User: The target is bacterial acireductone dioxygenase: MASVQIFNDEITTDDLPKIRLFLENQGIAFGTFTSNEVVKKLIVERSPSEEARKVMIEQFPSEIARFSQKSGYRADVVCFYPELSHLEFILNKFGSIHYHFEHEFWYFIDGAARFGFCGKEGTKFEVTVNAGEFLQVPEGIWQWFSLTPEKVMKAIRFFYTDHLVQPRMPVIL

The starting nanobody, numbered sequentially along its chain, is: QVQLVESGGGLVQAGGSLRLSCAASGSIDLFLLMGWYRQAPGKQRELVAAIFDNGRLNYADSVKGRFTLSRDNAKNTVYLQMNSLKPEDTAVYYCNVLVYKRYWGQGTQVTVSS

Expert: All structures and outcomes here are computed rather than measured, with each effect coming from a comparison of predicted interfaces.

User: Binder Arg102, in CDR3, forms a salt bridge with target Asp9. What does R102K do?

Expert: Predicted affinity is lower, so the starting design remains the template. The model cannot place the variant reliably. Lysine keeps the charge, but in this setting it may not replace arginine's reach and hydrogen bonding.

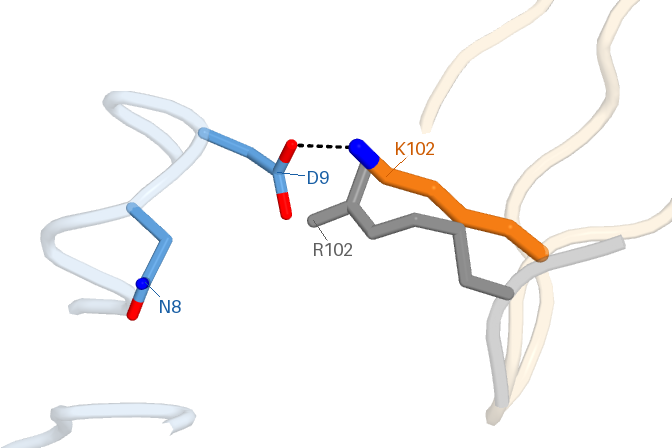
R102K is shown near target Asn8 and Asp9, with the old side chain gray, the new one orange and target residues blue. Here and below, any dashes link polar atoms that lie close in one sampled model; a bond that most other predictions lack is treated as absent in the text.

User: Binder Leu30, in CDR1, rests against target Lys18 and Leu21. How does L30V fare?

Expert: It ranks lower and is dropped. No dependable binding arrangement emerges, perhaps because valine is too short to reach that target helix.

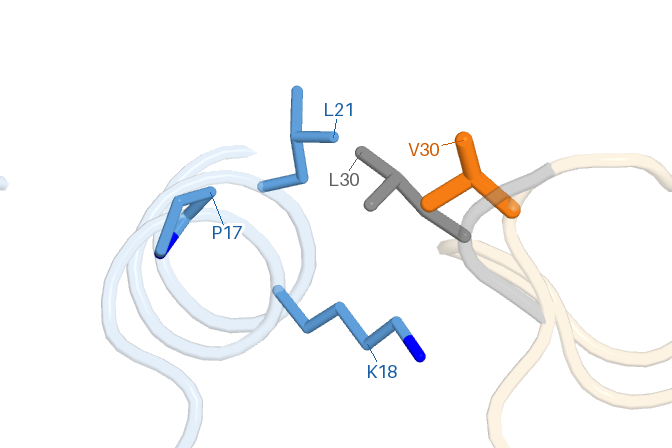
L30V is shown beside target Pro17, Lys18 and Leu21.

User: What about N58K in CDR2, where binder Asn58 only grazes target Glu10?

Expert: The modelled interface improves, and this variant becomes the template. Lys58 forms a salt bridge with Glu10, suggesting that a long, positive side chain suits this acidic spot.

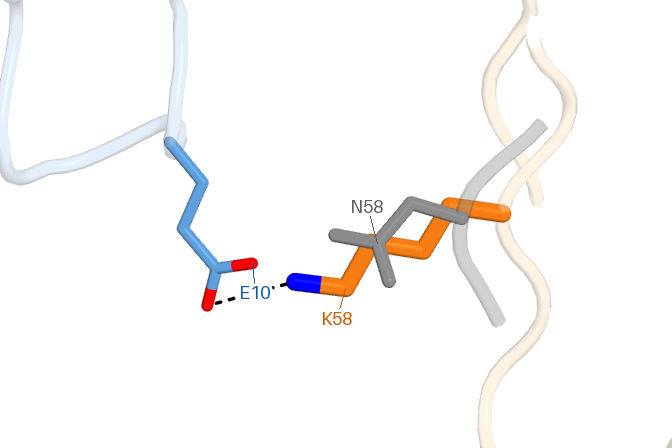
N58K is shown with target Glu10.

User: Binder Tyr100 lies against target Leu21 and Asn25, with a backbone hydrogen bond to the latter. What happens with Y100R?

Expert: The mutation is expected to reduce affinity, so tyrosine stays. Arg100 keeps those contacts and adds a salt bridge to target Glu24. An aromatic ring probably covers this helical surface better, outweighing the new charge pair.

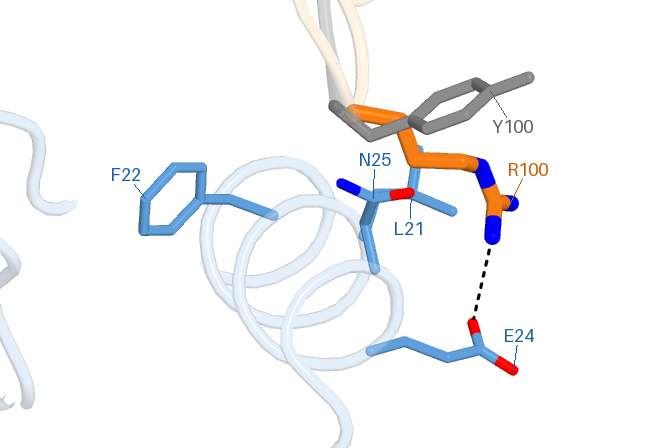
Y100R is shown with target Leu21, Phe22, Glu24 and Asn25.

User: Binder Arg56 hydrogen-bonds to the backbone of target Glu10. What if R56E is combined with Y100T, at that same helix contact?

Expert: By the model, this variant is far less likely to bind, and it is discarded. Its placement is uncertain. Glutamate may be repelled by the target's acidic residues, and threonine offers less packing surface, but their effects cannot be separated.

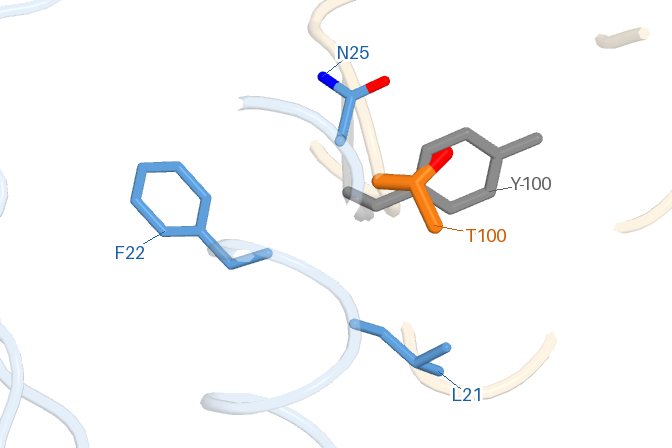
Y100T is shown near target Leu21, Phe22 and Asn25.

User: Binder Phe31 makes a backbone hydrogen bond to target Lys18, and binder Lys58 pairs with target Glu10. How do F31W and K58D do together?

Expert: The variant ranks higher, and both mutations enter the template. Trp31 keeps the backbone bond, while Asp58 has no lasting target contact. Binder Arg56 gains a hydrogen bond to the backbone of target Asp9, and binder Leu32 loses contact with Lys18. With a salt bridge gone, the contacts do not readily explain the gain, and neither mutation can be credited alone.

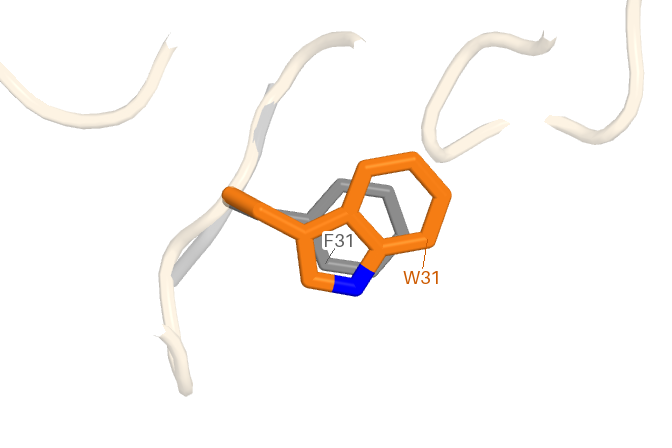
F31W is shown with no target residue close enough to be drawn.

User: Binder Phe52, in CDR2, sits against target Ile11. What does F52Y do?

Expert: The modelled interface deteriorates, so Phe52 stays. Tyrosine still meets Ile11 and adds a hydrogen bond to the backbone of target Asp9. That bond may not repay the cost of taking the hydroxyl out of water.

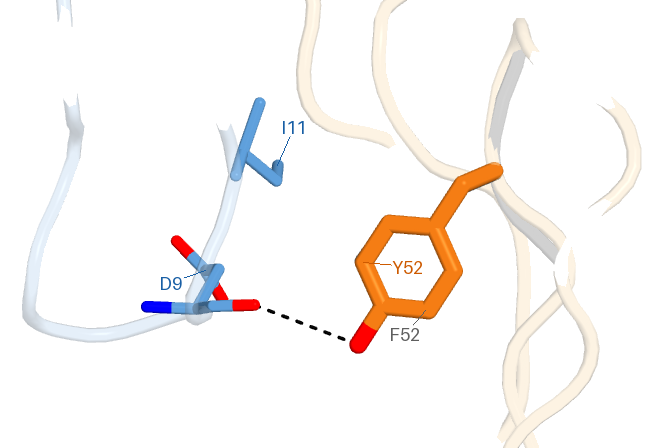
F52Y is shown beside target Asp9 and Ile11.

User: Binder Trp31 has its backbone bond to target Lys18, and binder Leu33 contacts target Asp9 and Ile11. What about W31Q with L33W?

Expert: Predicted affinity is much lower, and the template is unchanged. The model finds no convincing way to dock this variant. Tryptophan may be too bulky at position 33, though losing the ring at 31 could also matter.

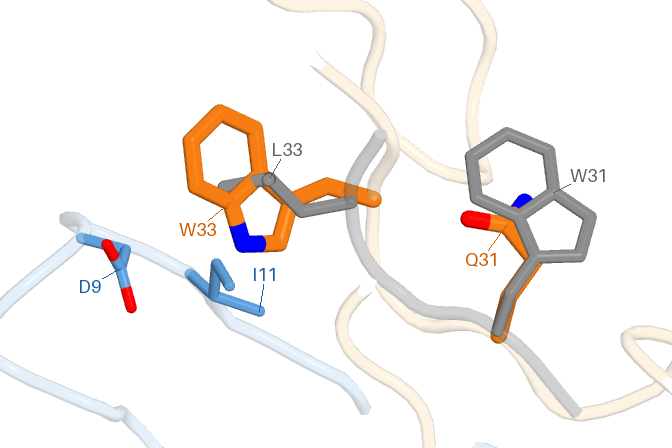
L33W and W31Q are shown with target Asp9 and Ile11.

User: And L33R alone, replacing the same leucine next to target Asp9 and Ile11?

Expert: It ranks far lower and is not kept. Arg33 retains both contacts and forms a salt bridge with Asp9. Binder Leu32 regains target Lys18 and binder Leu98 settles against Asp9, while binder Arg56 loses its bond to the Asp9 backbone. These changes do not account for so large a drop, but the site may tolerate a compact, nonpolar residue better than a long, charged one.

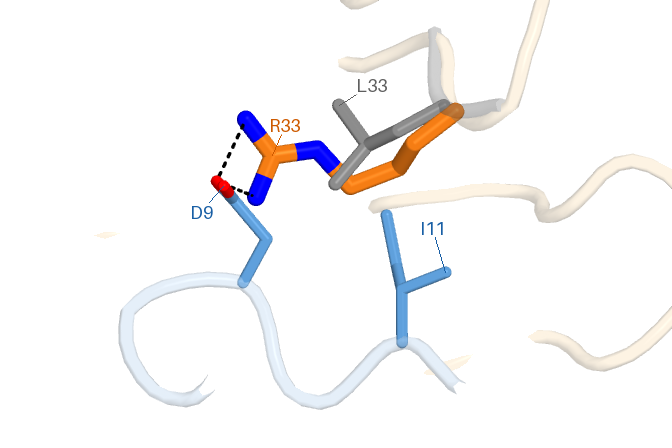
L33R is shown beside target Asp9 and Ile11.

User: Binder Leu32 touches target Ile11 and Thr13, while binder Tyr100 meets target Leu21 and Asn25. How does L32A with Y100F fare?

Expert: The pair is expected to reduce affinity sharply, so neither is adopted. No reliable arrangement is predicted. Alanine probably leaves a gap against the target strand, and phenylalanine lacks tyrosine's hydroxyl, so either or both could be responsible.

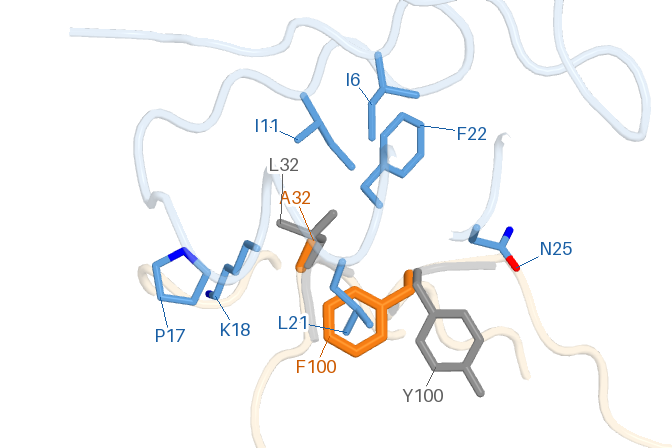
Y100F and L32A are laid onto the template's pose, near target Ile11, Lys18, Leu21 and Asn25.

User: What if F52Y, at the contact with target Ile11, comes with V99I? Binder Val99 only brushes target Leu21.

Expert: The modelled interface deteriorates greatly, and the template stands. Tyr52 stays on Ile11, Ile99 merely skims target Leu21 and Phe22, and binder Arg56 loses its bond to the backbone of target Asp9. F52Y is unfavorable alone on this template, so the larger drop suggests that isoleucine adds a cost in this combination.

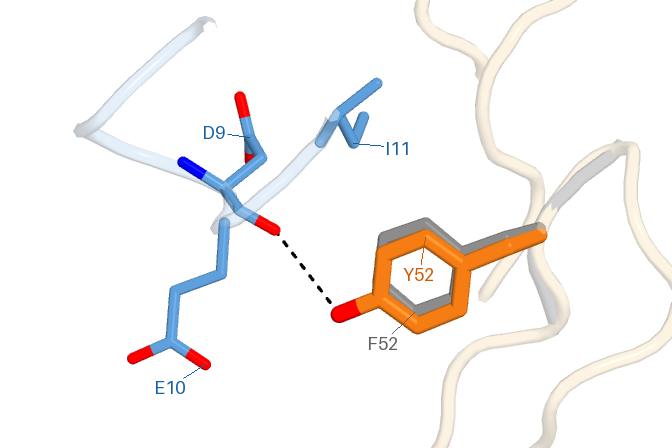
F52Y is shown with target Asp9, Glu10 and Ile11.

User: Binder Leu98, in CDR3, makes marginal contact with target Ile6, Asp9 and Ile11. What does L98Y do?

Expert: Predicted affinity is higher, and Tyr98 joins the template. Its ring lies against all of those residues, probably filling space that leucine leaves open. Binder Leu32 also regains target Lys18.

There are trade-offs. Binder Leu33 and Arg56 lose their contacts with Asp9, binder Tyr100 loses its backbone bond to target Asn25, and binder Asp58 now sits near the like charge of target Glu10.

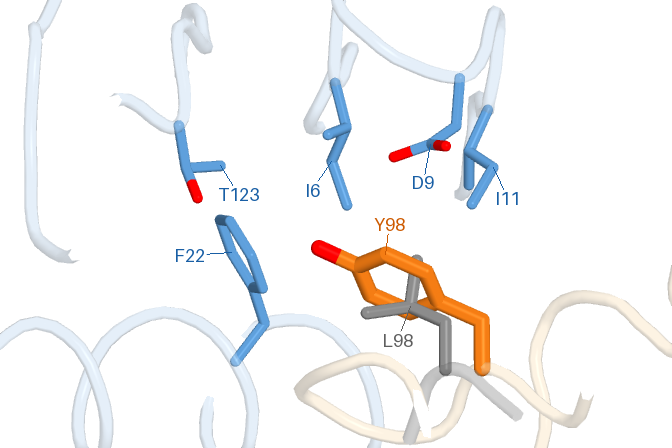
L98Y is shown among target Ile6, Asp9, Ile11, Phe22 and Thr123.

User: With binder Asp58 near target Glu10, and binder Arg102 paired with target Asp9, what comes of D58K plus R102K?

Expert: The model rates this variant more likely to bind, and both mutations are carried forward. Lys58 lies along Glu10 and forms a salt bridge with it, binder Phe52 gains contact with Glu10, and Lys102 keeps the bridge to Asp9. Turning repulsion into attraction is a plausible cause, in line with N58K, though neither mutation is isolated here. Lysine at 102, unfavorable in the starting design, is accommodated in this one.

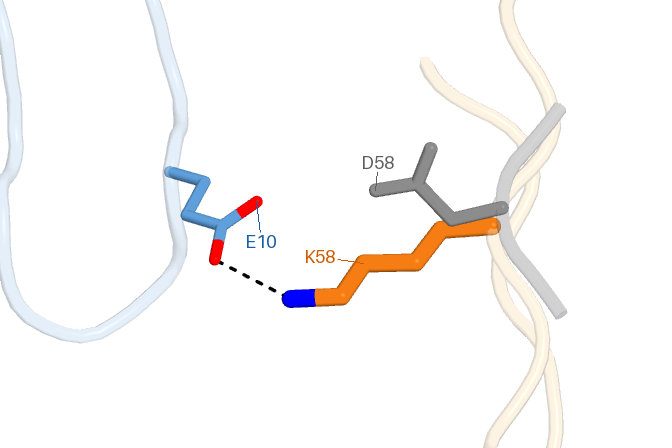
D58K is shown with target Glu10.

User: Binder Phe52 now contacts target Glu10 and Ile11. How about F52R?

Expert: That ranks lower, so phenylalanine remains. Arg52 forms a salt bridge with Glu10 and hydrogen-bonds to the target backbone at Asp9 and Glu10, but gives up Ile11. Binder Arg56 loses its bond to Glu10, and binder Lys58 its packing there. The new polar contacts seem to displace existing ones while sacrificing a hydrophobic fit.

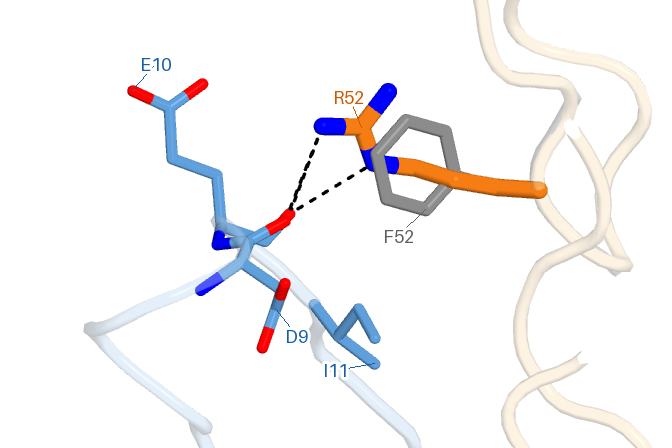
F52R is shown near target Asp9, Glu10 and Ile11.

User: What does V99P do, given binder Val99's faint contact with target Leu21?

Expert: Predicted affinity is far lower, and valine is retained. Pro99 sits more closely against Leu21, with a backbone hydrogen bond to target Asn25. However, binder Tyr98 loses target Ile6, and binder Phe52 and Lys58 no longer pack against target Glu10. Proline's rigid backbone may reshape CDR3 and shift the wider interface.

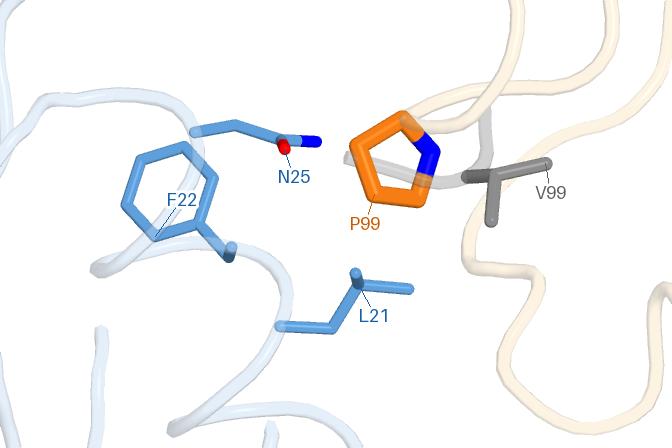
V99P is shown with target Leu21, Phe22 and Asn25.

User: Binder Lys58 lies against target Glu10 and forms a salt bridge with it. What about K58R?

Expert: Predicted affinity is essentially unchanged, and the template keeps lysine. Arginine makes the same contacts, suggesting that either long, positive side chain serves here.

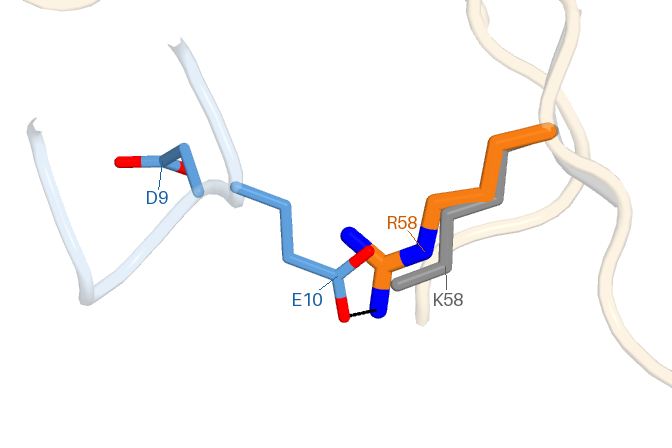
K58R is shown beside target Asp9 and Glu10.

User: Which design ranks highest overall?

Expert: The template carrying F31W, N58K, L98Y and R102K ranks far above the start, with a confidently predicted interface. Its sequence is: QVQLVESGGGLVQAGGSLRLSCAASGSIDLWLLMGWYRQAPGKQRELVAAIFDNGRLKYADSVKGRFTLSRDNAKNTVYLQMNSLKPEDTAVYYCNVYVYKKYWGQGTQVTVSS

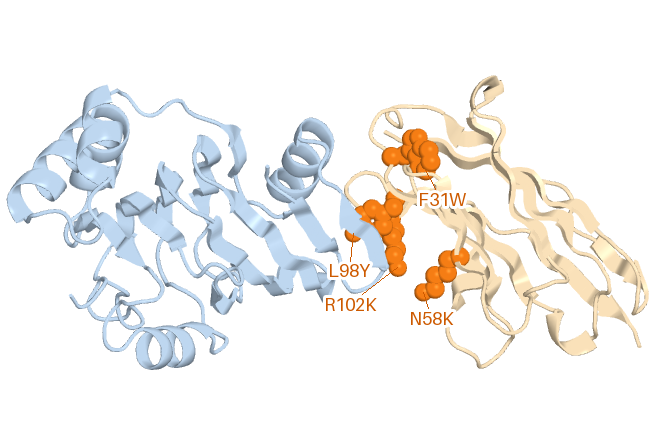
The whole final complex is shown with the target pale blue, the binder pale orange and the side chains that differ from the start as orange spheres.

User: What does this target want from a binder?

Expert: The predictions favor nonpolar and aromatic side chains around target Ile11, supplied by binder Leu32, Leu33, Phe52 and Tyr98, with the tyrosine also reaching target Ile6. On the target helix, binder Leu30 and Tyr100 cover Leu21, while target Lys18 meets binder Asp53 and the backbone of binder Trp31.

They also favor well-placed partners for the acidic residues. Target Glu10 takes lysine or arginine at binder position 58, plus a hydrogen bond from binder Arg56 to its backbone. Target Asp9 takes a positive residue at binder position 102 and a hydrogen bond from the binder's framework Tyr37.

In the binder, the predictions argue against shortening Leu30, adding a hydroxyl at 52 or putting proline at 99. They also disfavor arginine at 33, 52 or 100, where a new salt bridge does not appear to make up for losing a nonpolar or aromatic side chain.